Target, a MerR family transcriptional regulator from Paenibacillus: MRTARNGLSCLPCGGRSHGLFFHRMLCCVAVISMFRIGDFSKSTQVSIRMLRYYDEVGLLKPARVDELTGYRLYSIDQIPVIQQIILLRDMEFNVAEIACALANWEDSFIIGQLENKKKEIHAAIRRELEHIAKIEVAIKDQTESHCPVYRPSHSD

Starting design, a 68-residue minibinder: MSLEEIMREVLREVAKKGIPDNLEDYIEALKKVLEEVAKKHGMSPLSKKVVLSVLILTAKKAFKELDD

Predicted structure:
Amino acid sequence: MRTARNGLSCLPCGGRSHGLFFHRMLCCVAVISMFRIGDFSKSTQVSIRMLRYYDEVGLLKPARVDELTGYRLYSIDQIPVIQQIILLRDMEFNVAEIACALANWEDSFIIGQLENKKKEIHAAIRRELEHIAKIEVAIKDQTESHCPVYRPSHSD
Amino acid sequence: MSLEEIMREVLREVAKKGIPDNLEDYIEALKKVLEEVAKKHGMSPLSKKVVLSVLILTAKKAFKELDD
């Protein structure tokens, strides 16, 4: 005969204590919180190719490589790291800039890096506007040089 | 705080409240406590989703072993 009382009974633990079940959960969670590259890719929505690239360039290496199987294993604690990498990549930080940010992820330092990237982009925008202006001058020059005076072959 | 430490905190908090005697109620307890802990530690949505997935899978495994 079994009884449930106040929702506190833990008969699934073999009729013993919450302590045993709690310790079993702790042990199992430690094992299950490691991911092979395929599962890490699915969970983070980062392709296996990108994860291999980040390993190769040193931005995110597997937490462990199983010596017997050679499987790359990522830990759950690397999820915030890959999120930081993707955030910076989307803002067009290069590998070296991302590595620097990962090495010193403090608010004041990261804000400084973002401000520098913003200045860089503004400068690039100014340069592109100058290029457009040069092209417009060339179009005007070419049109004025070709149109007013001479048309070979089909005008007399 | 690492996500592994956060998972341990969730497990401790559920254990303090009493471990339900079935999987579905235990998973509900895990979800409820994780919401509170996630707010406390400012967890990203992705981190919370993956942590929950690991906790659910672990709970299923642990309850299955008791049924054997």

The target site combines a largely hydrophobic helix, including Phe21, Phe22, Met25 and Ile32, with a helical patch from Ile76 to Gln83. The binder meets it mainly through helices 1 and 3. All structures are modeled, and all binding outcomes are predicted from them rather than measured. Each variant changes binder residues and is compared with the template, the best design so far, which stays until a variant beats it.

Binder Leu3 packs against target Ile76 and Pro80, and Leu46 against target Ile79 and Gln83. How would affinity compare with Leu3Lys + Leu46Asn?

Result: Predicted affinity is far lower, and no reliable pose emerges. Losing hydrophobic contact probably hurts, though neither change is isolated.

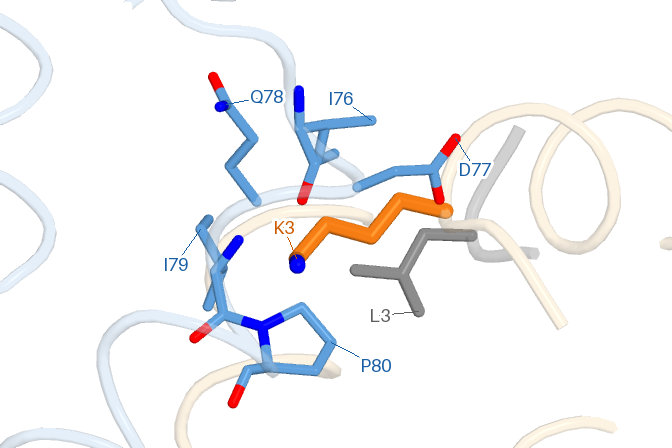
Leu3Lys on the template's pose near target Ile76, Asp77 and Pro80, with the old side chain gray, the new orange and target residues blue. These views use one predicted model apiece and draw its polar contacts as dashes; some don't hold up in repeat predictions, and the text doesn't count them.

Binder Glu4 sits near the like-charged target Asp77, while loop residue Ile19 touches target His18 and Phe21. Does Glu4Arg + Ile19Tyr make a weaker binder?

Result: Yes, far weaker in the prediction, with no dependable pose. Offering Asp77 an opposite charge does not suffice in this pairing.

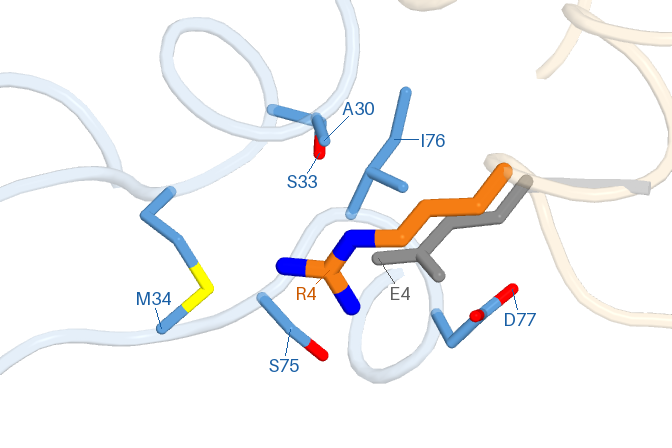
Glu4Arg on the template's pose near target Ser33, Ile76 and Asp77.

Binder Glu4 and Leu46 flank the target's Ile76 patch, and Leu66 rests on target Phe21. Good or bad for binding: Glu4Ala + Leu46Gln + Leu66Met?

Result: Very bad, as modeled. The binder's placement is too uncertain to reveal which change is responsible.

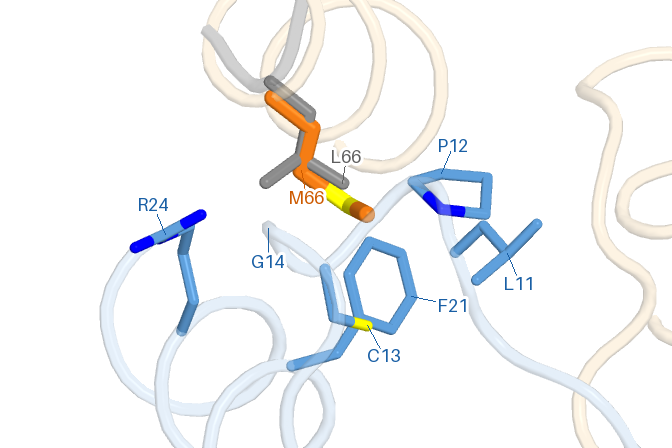
Leu66Met on the template's pose near target Phe21 and Arg24.

Binder Leu46, on helix 3, lies against target Ile79 and Gln83. Does Leu46Gln alone gain or lose affinity?

Result: It loses a great deal of predicted affinity. Glutamine hydrogen-bonds to target Gln83 and the Ser43 backbone but leaves Ile79, while binder Val54 loses target Ser33 and Phe35. The new bonds apparently cannot replace the packing.

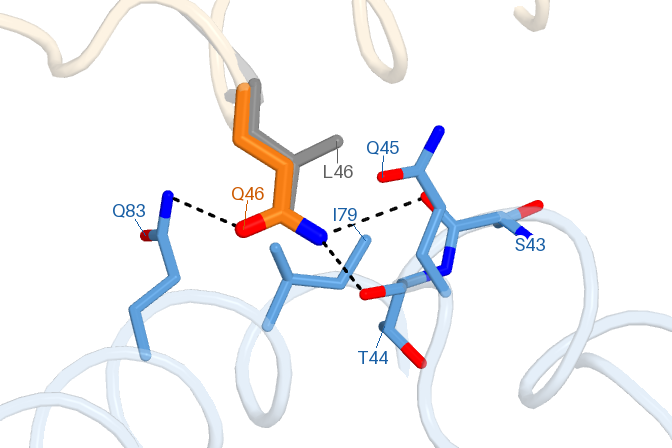
Leu46Gln beside target Ser43, Ile79 and Gln83.

Binder Pro20, in a loop, and Ser53, on helix 3, make no lasting target contact. What does Pro20Ser + Ser53Glu do to affinity?

Result: It raises predicted affinity and becomes the template. Ser20 only grazes target His18, and Glu53 target Ser43. Binder Ala15, Ala59 and Ala62 gain packing on target Phe22, Met25 and Arg24 respectively, while binder Ile19 loses its packing. The benefit may come from subtle resettling along the target helix.

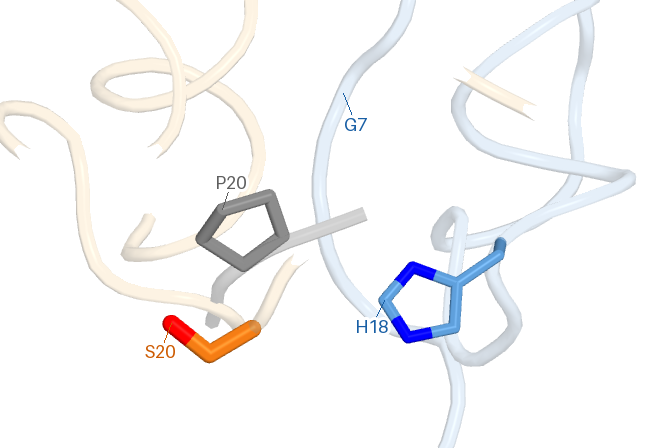
Pro20Ser with target Gly7 and His18.

Binder Val54 contacts target Ile32, Ser33 and Phe35, Leu57 also meets Ile32, and terminal Asp68 has no steady partner. How would Val54Tyr + Leu57Val + Asp68Asn compare?

Result: Computed affinity is far lower, without a convincing pose. Tyrosine may be too bulky for the space valine fills, but it is not tested alone.

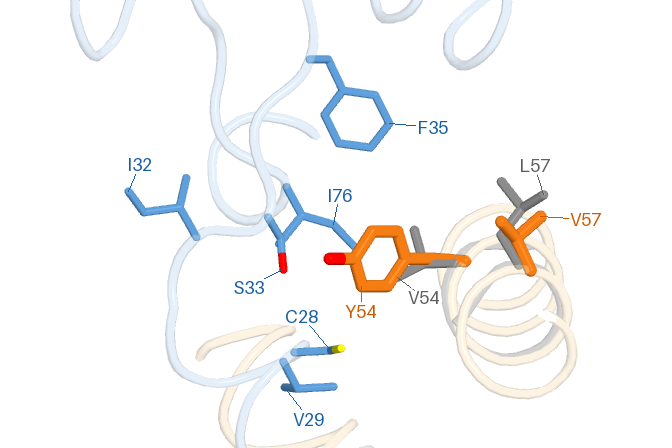
Val54Tyr and Leu57Val near target Ile32, Ser33 and Phe35.

Binder Leu3 packs against target Ile76 and Pro80, and Ile19 now just brushes target His18. Does Leu3Val + Ile19Glu weaken binding?

Result: No, predicted binding is about equivalent, so the template stays. Val3 keeps those contacts and the backbone hydrogen bond to target Asp77, while Glu19 touches target Phe21. A smaller hydrophobic residue seems adequate at position 3.

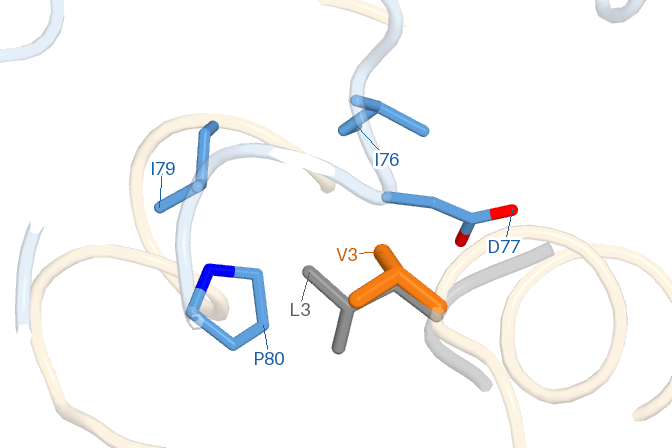
Leu3Val against target Ile76, Asp77 and Pro80.

Binder Glu4 now makes a backbone hydrogen bond to target Asp77, despite their like charges. Good or bad for binding: Glu4Phe?

Result: Very bad in the prediction, and no trustworthy pose is found. A large ring may cost more here than removing the repulsion saves.

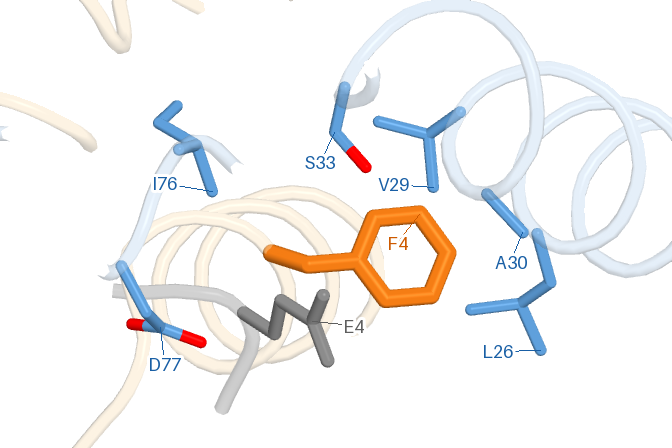
Glu4Phe on the template's pose near target Val29, Ala30 and Asp77.

Binder Ala15 sits against target Phe22, and Glu65 lightly touches target Arg24. Does Ala15Leu + Glu65Leu gain or lose affinity?

Result: Predicted affinity falls sharply. Leu15 reaches target His18 and Phe22, but Leu65 finds no stable partner. Binder Glu4 loses its hydrogen bond, and Leu11 and Ala62 lose target Leu26 and Arg24 respectively. Crowding at position 15 or the missing charge at 65 could be responsible.

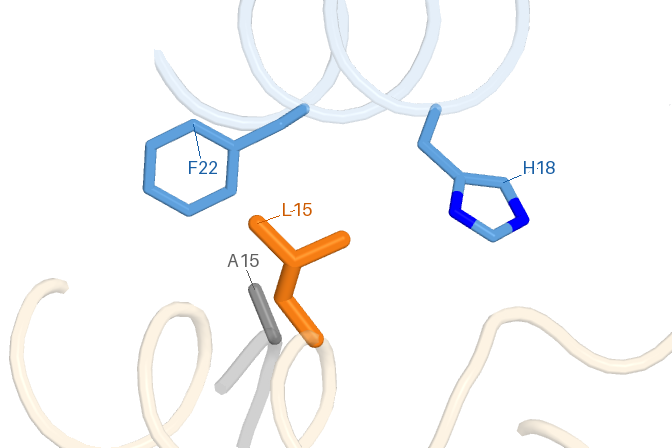
Ala15Leu beside target His18 and Phe22.

Binder Arg12 leans on target Phe22, Tyr26 on target Phe21 and Met25, and Leu55 skims target Met25 and Val29. What does Arg12Asp + Tyr26Arg + Leu55Gln do to affinity?

Result: It greatly reduces predicted affinity and leaves the pose unresolved. These polar replacements probably suit the hydrophobic helix poorly.

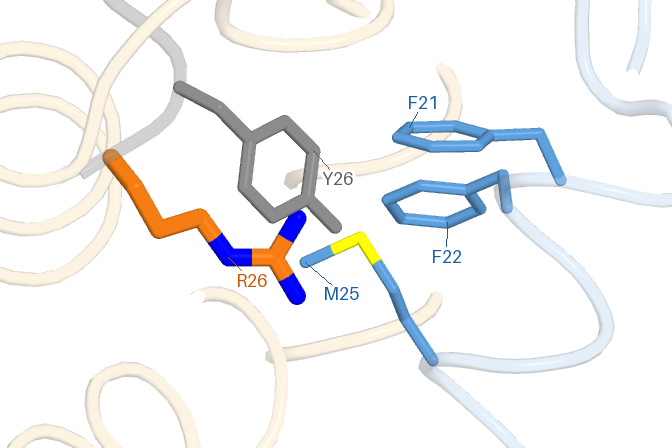
Tyr26Arg near target Phe21, Phe22 and Met25.

Binder Leu57 touches target Ile32, whereas Lys16 and Asp67 have no consistent contacts. How would Lys16Glu + Leu57Lys + Asp67Asn compare?

Result: Predicted affinity is higher, and all three changes enter the template. Lys57 still packs against target Ile32, presumably through its hydrocarbon stem, and binder Lys61 joins it. Glu16 and Asn67 remain without steady partners, and the contacts do not clearly explain the gain.

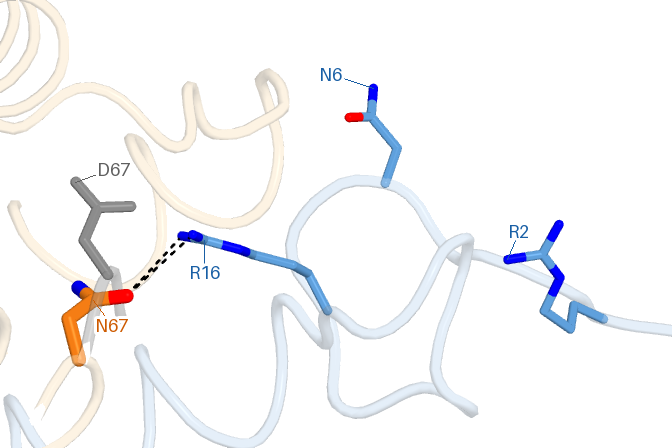
Asp67Asn with target Arg2, Asn6 and Arg16.

Binder Ala62, on helix 3, nestles among target Phe21, Arg24 and Met25. Does Ala62Val make a weaker binder?

Result: No, it is predicted to be stronger and becomes the template. Valine keeps those neighbors and adds target Cys28, probably filling space that alanine leaves empty.

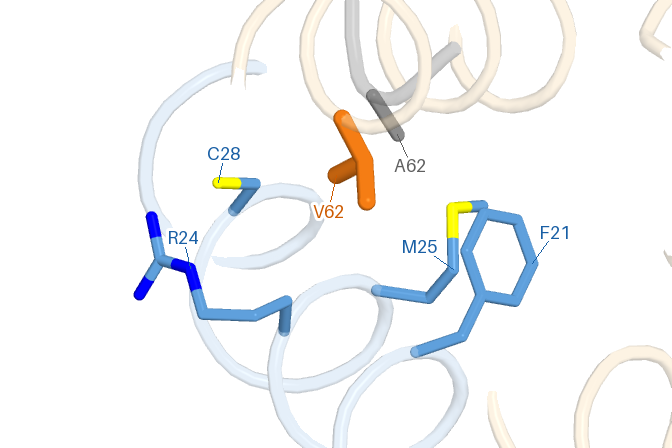
Ala62Val among target Phe21, Arg24, Met25 and Cys28.

Binder Ala15 now contacts target His18 and Phe22, and Leu46 still meets target Ile79 and Gln83. Good or bad for binding: Ala15Val + Leu46Gln?

Result: Very bad, as computed. Val15 loses His18, and Gln46 trades Ile79 for hydrogen bonds to target Gln83 and the Thr44 backbone. Polar bonds again seem a poor substitute for leucine's packing.

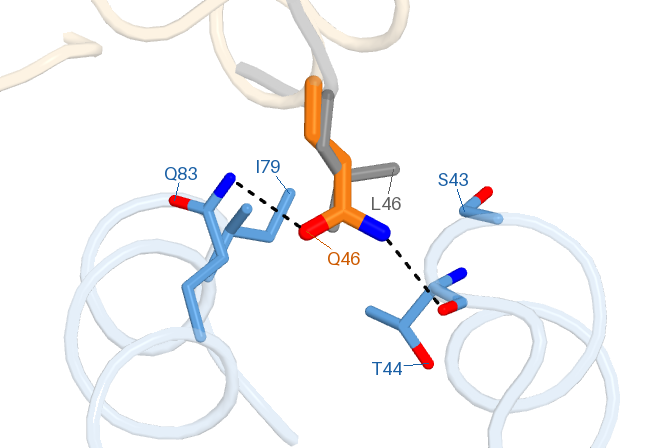
Leu46Gln beside target Thr44, Ile79 and Gln83.

Binder Ala15 faces target His18 and Phe22 from helix 1. Does Ala15Val alone gain or lose affinity?

Result: It loses predicted affinity, though less than the pair does. Valine retains only Phe22, and binder Thr58 loses target Ile32. A branched side chain may fit this spot less well than a methyl group.

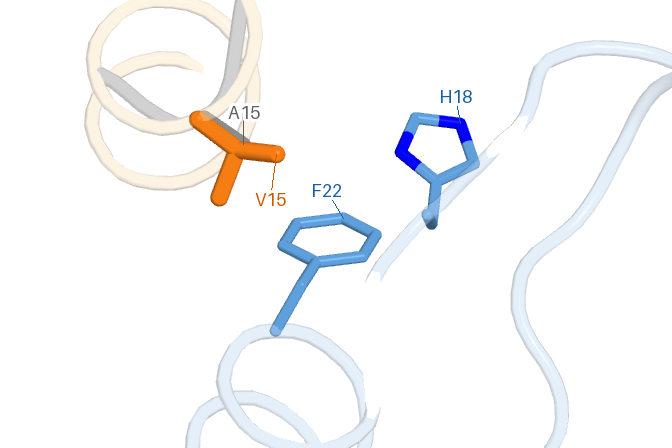
Ala15Val near target His18 and Phe22, with the template laid onto the variant's pose.

Binder Leu3 meets target Ile76 and Pro80, and Met7 spans target Val29 and Ile76. What does Leu3Phe + Met7Gln do to affinity?

Result: It reduces modeled affinity. Phe3 preserves leucine's contacts, but Gln7 gives up Ile76 and hydrogen-bonds to target Ser33, while binder Glu4 loses its bond to target Asp77. Losing methionine's hydrophobic bridge is a plausible cause, though it is not isolated.

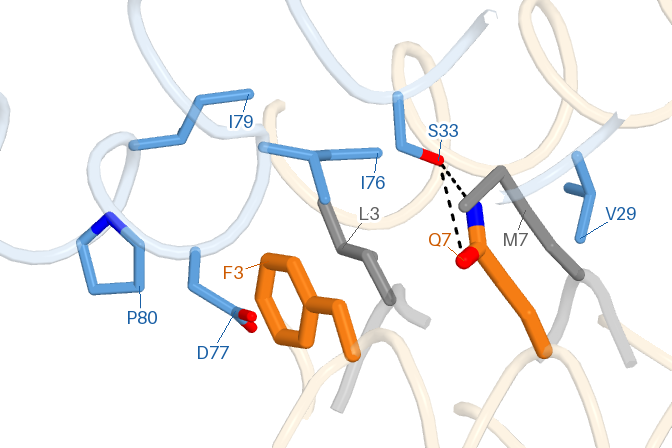
Leu3Phe + Met7Gln near target Val29, Ser33, Ile76 and Pro80.

Binder Tyr26 touches target Phe21 and Met25, Ser47 hydrogen-bonds to target Gln83, and Lys61 rests on target Cys28. How would Tyr26Phe + Ser47Thr + Lys61Gln compare?

Result: Predicted affinity is lower, and the binder shifts. Phe26 exchanges Met25 for target Phe22, Thr47 lacks the hydrogen bond, and Gln61 makes no lasting contact. Any of these losses could contribute.

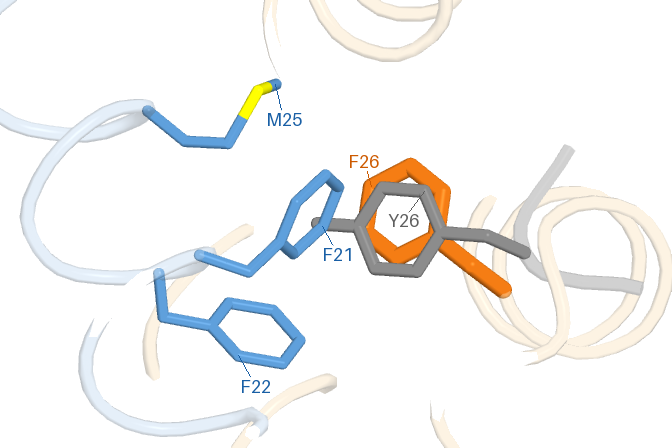
Tyr26Phe beside target Phe21, Phe22 and Met25.

Binder Glu16 grazes target His18, and loop residue Ser44 hydrogen-bonds to target Gln83. Does Glu16Trp + Ser44Thr weaken binding?

Result: Yes, predicted binding is far weaker. Added bulk at either position might interfere, but there is no credible pose to show how.

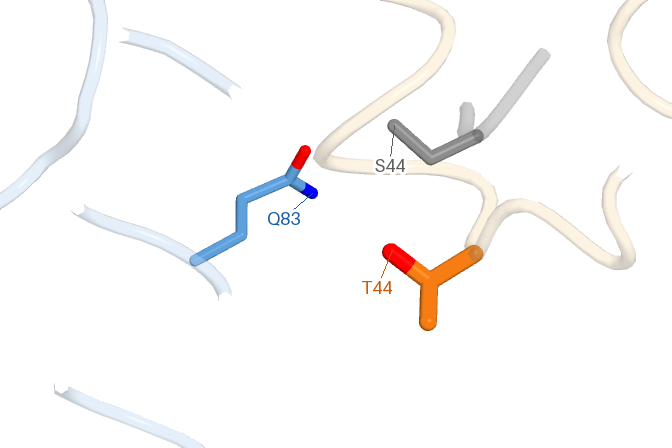
Ser44Thr on the template's pose near target Gln83.

The best design carries Lys16Glu + Pro20Ser + Ser53Glu + Leu57Lys + Ala62Val + Asp67Asn. It has a confidently modeled interface and is predicted to bind far better than the start.

Final design: MSLEEIMREVLREVAEKGISDNLEDYIEALKKVLEEVAKKHGMSPLSKKVVLEVLIKTAKKVFKELND

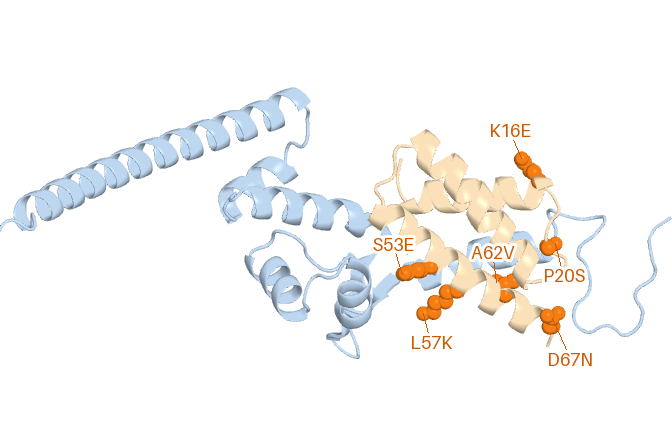
The final complex, with the target pale blue, the binder pale orange and side chains that differ from the start as orange spheres.

The predictions favor close hydrophobic packing across both parts of the site. Binder Leu11, Tyr26, Val54, Thr58 and Val62 cover the target helix bearing Phe21. Size preferences are local: valine beats alanine at 62, while alanine beats valine at 15. Position 57 accommodates lysine, at least alongside its companion changes.

At the target's Ile76 patch, the predictions favor leucine at binder position 46 and, less certainly, methionine at 7 and leucine or valine at 3. They also favor keeping Glu4 near target Asp77, and Ser44 and Ser47 bonded to target Gln83, though the serines are changed only in combinations. They disfavor trading hydrophobic packing for hydrogen bonds, placing phenylalanine at 4 and, more tentatively, placing tyrosine at 54.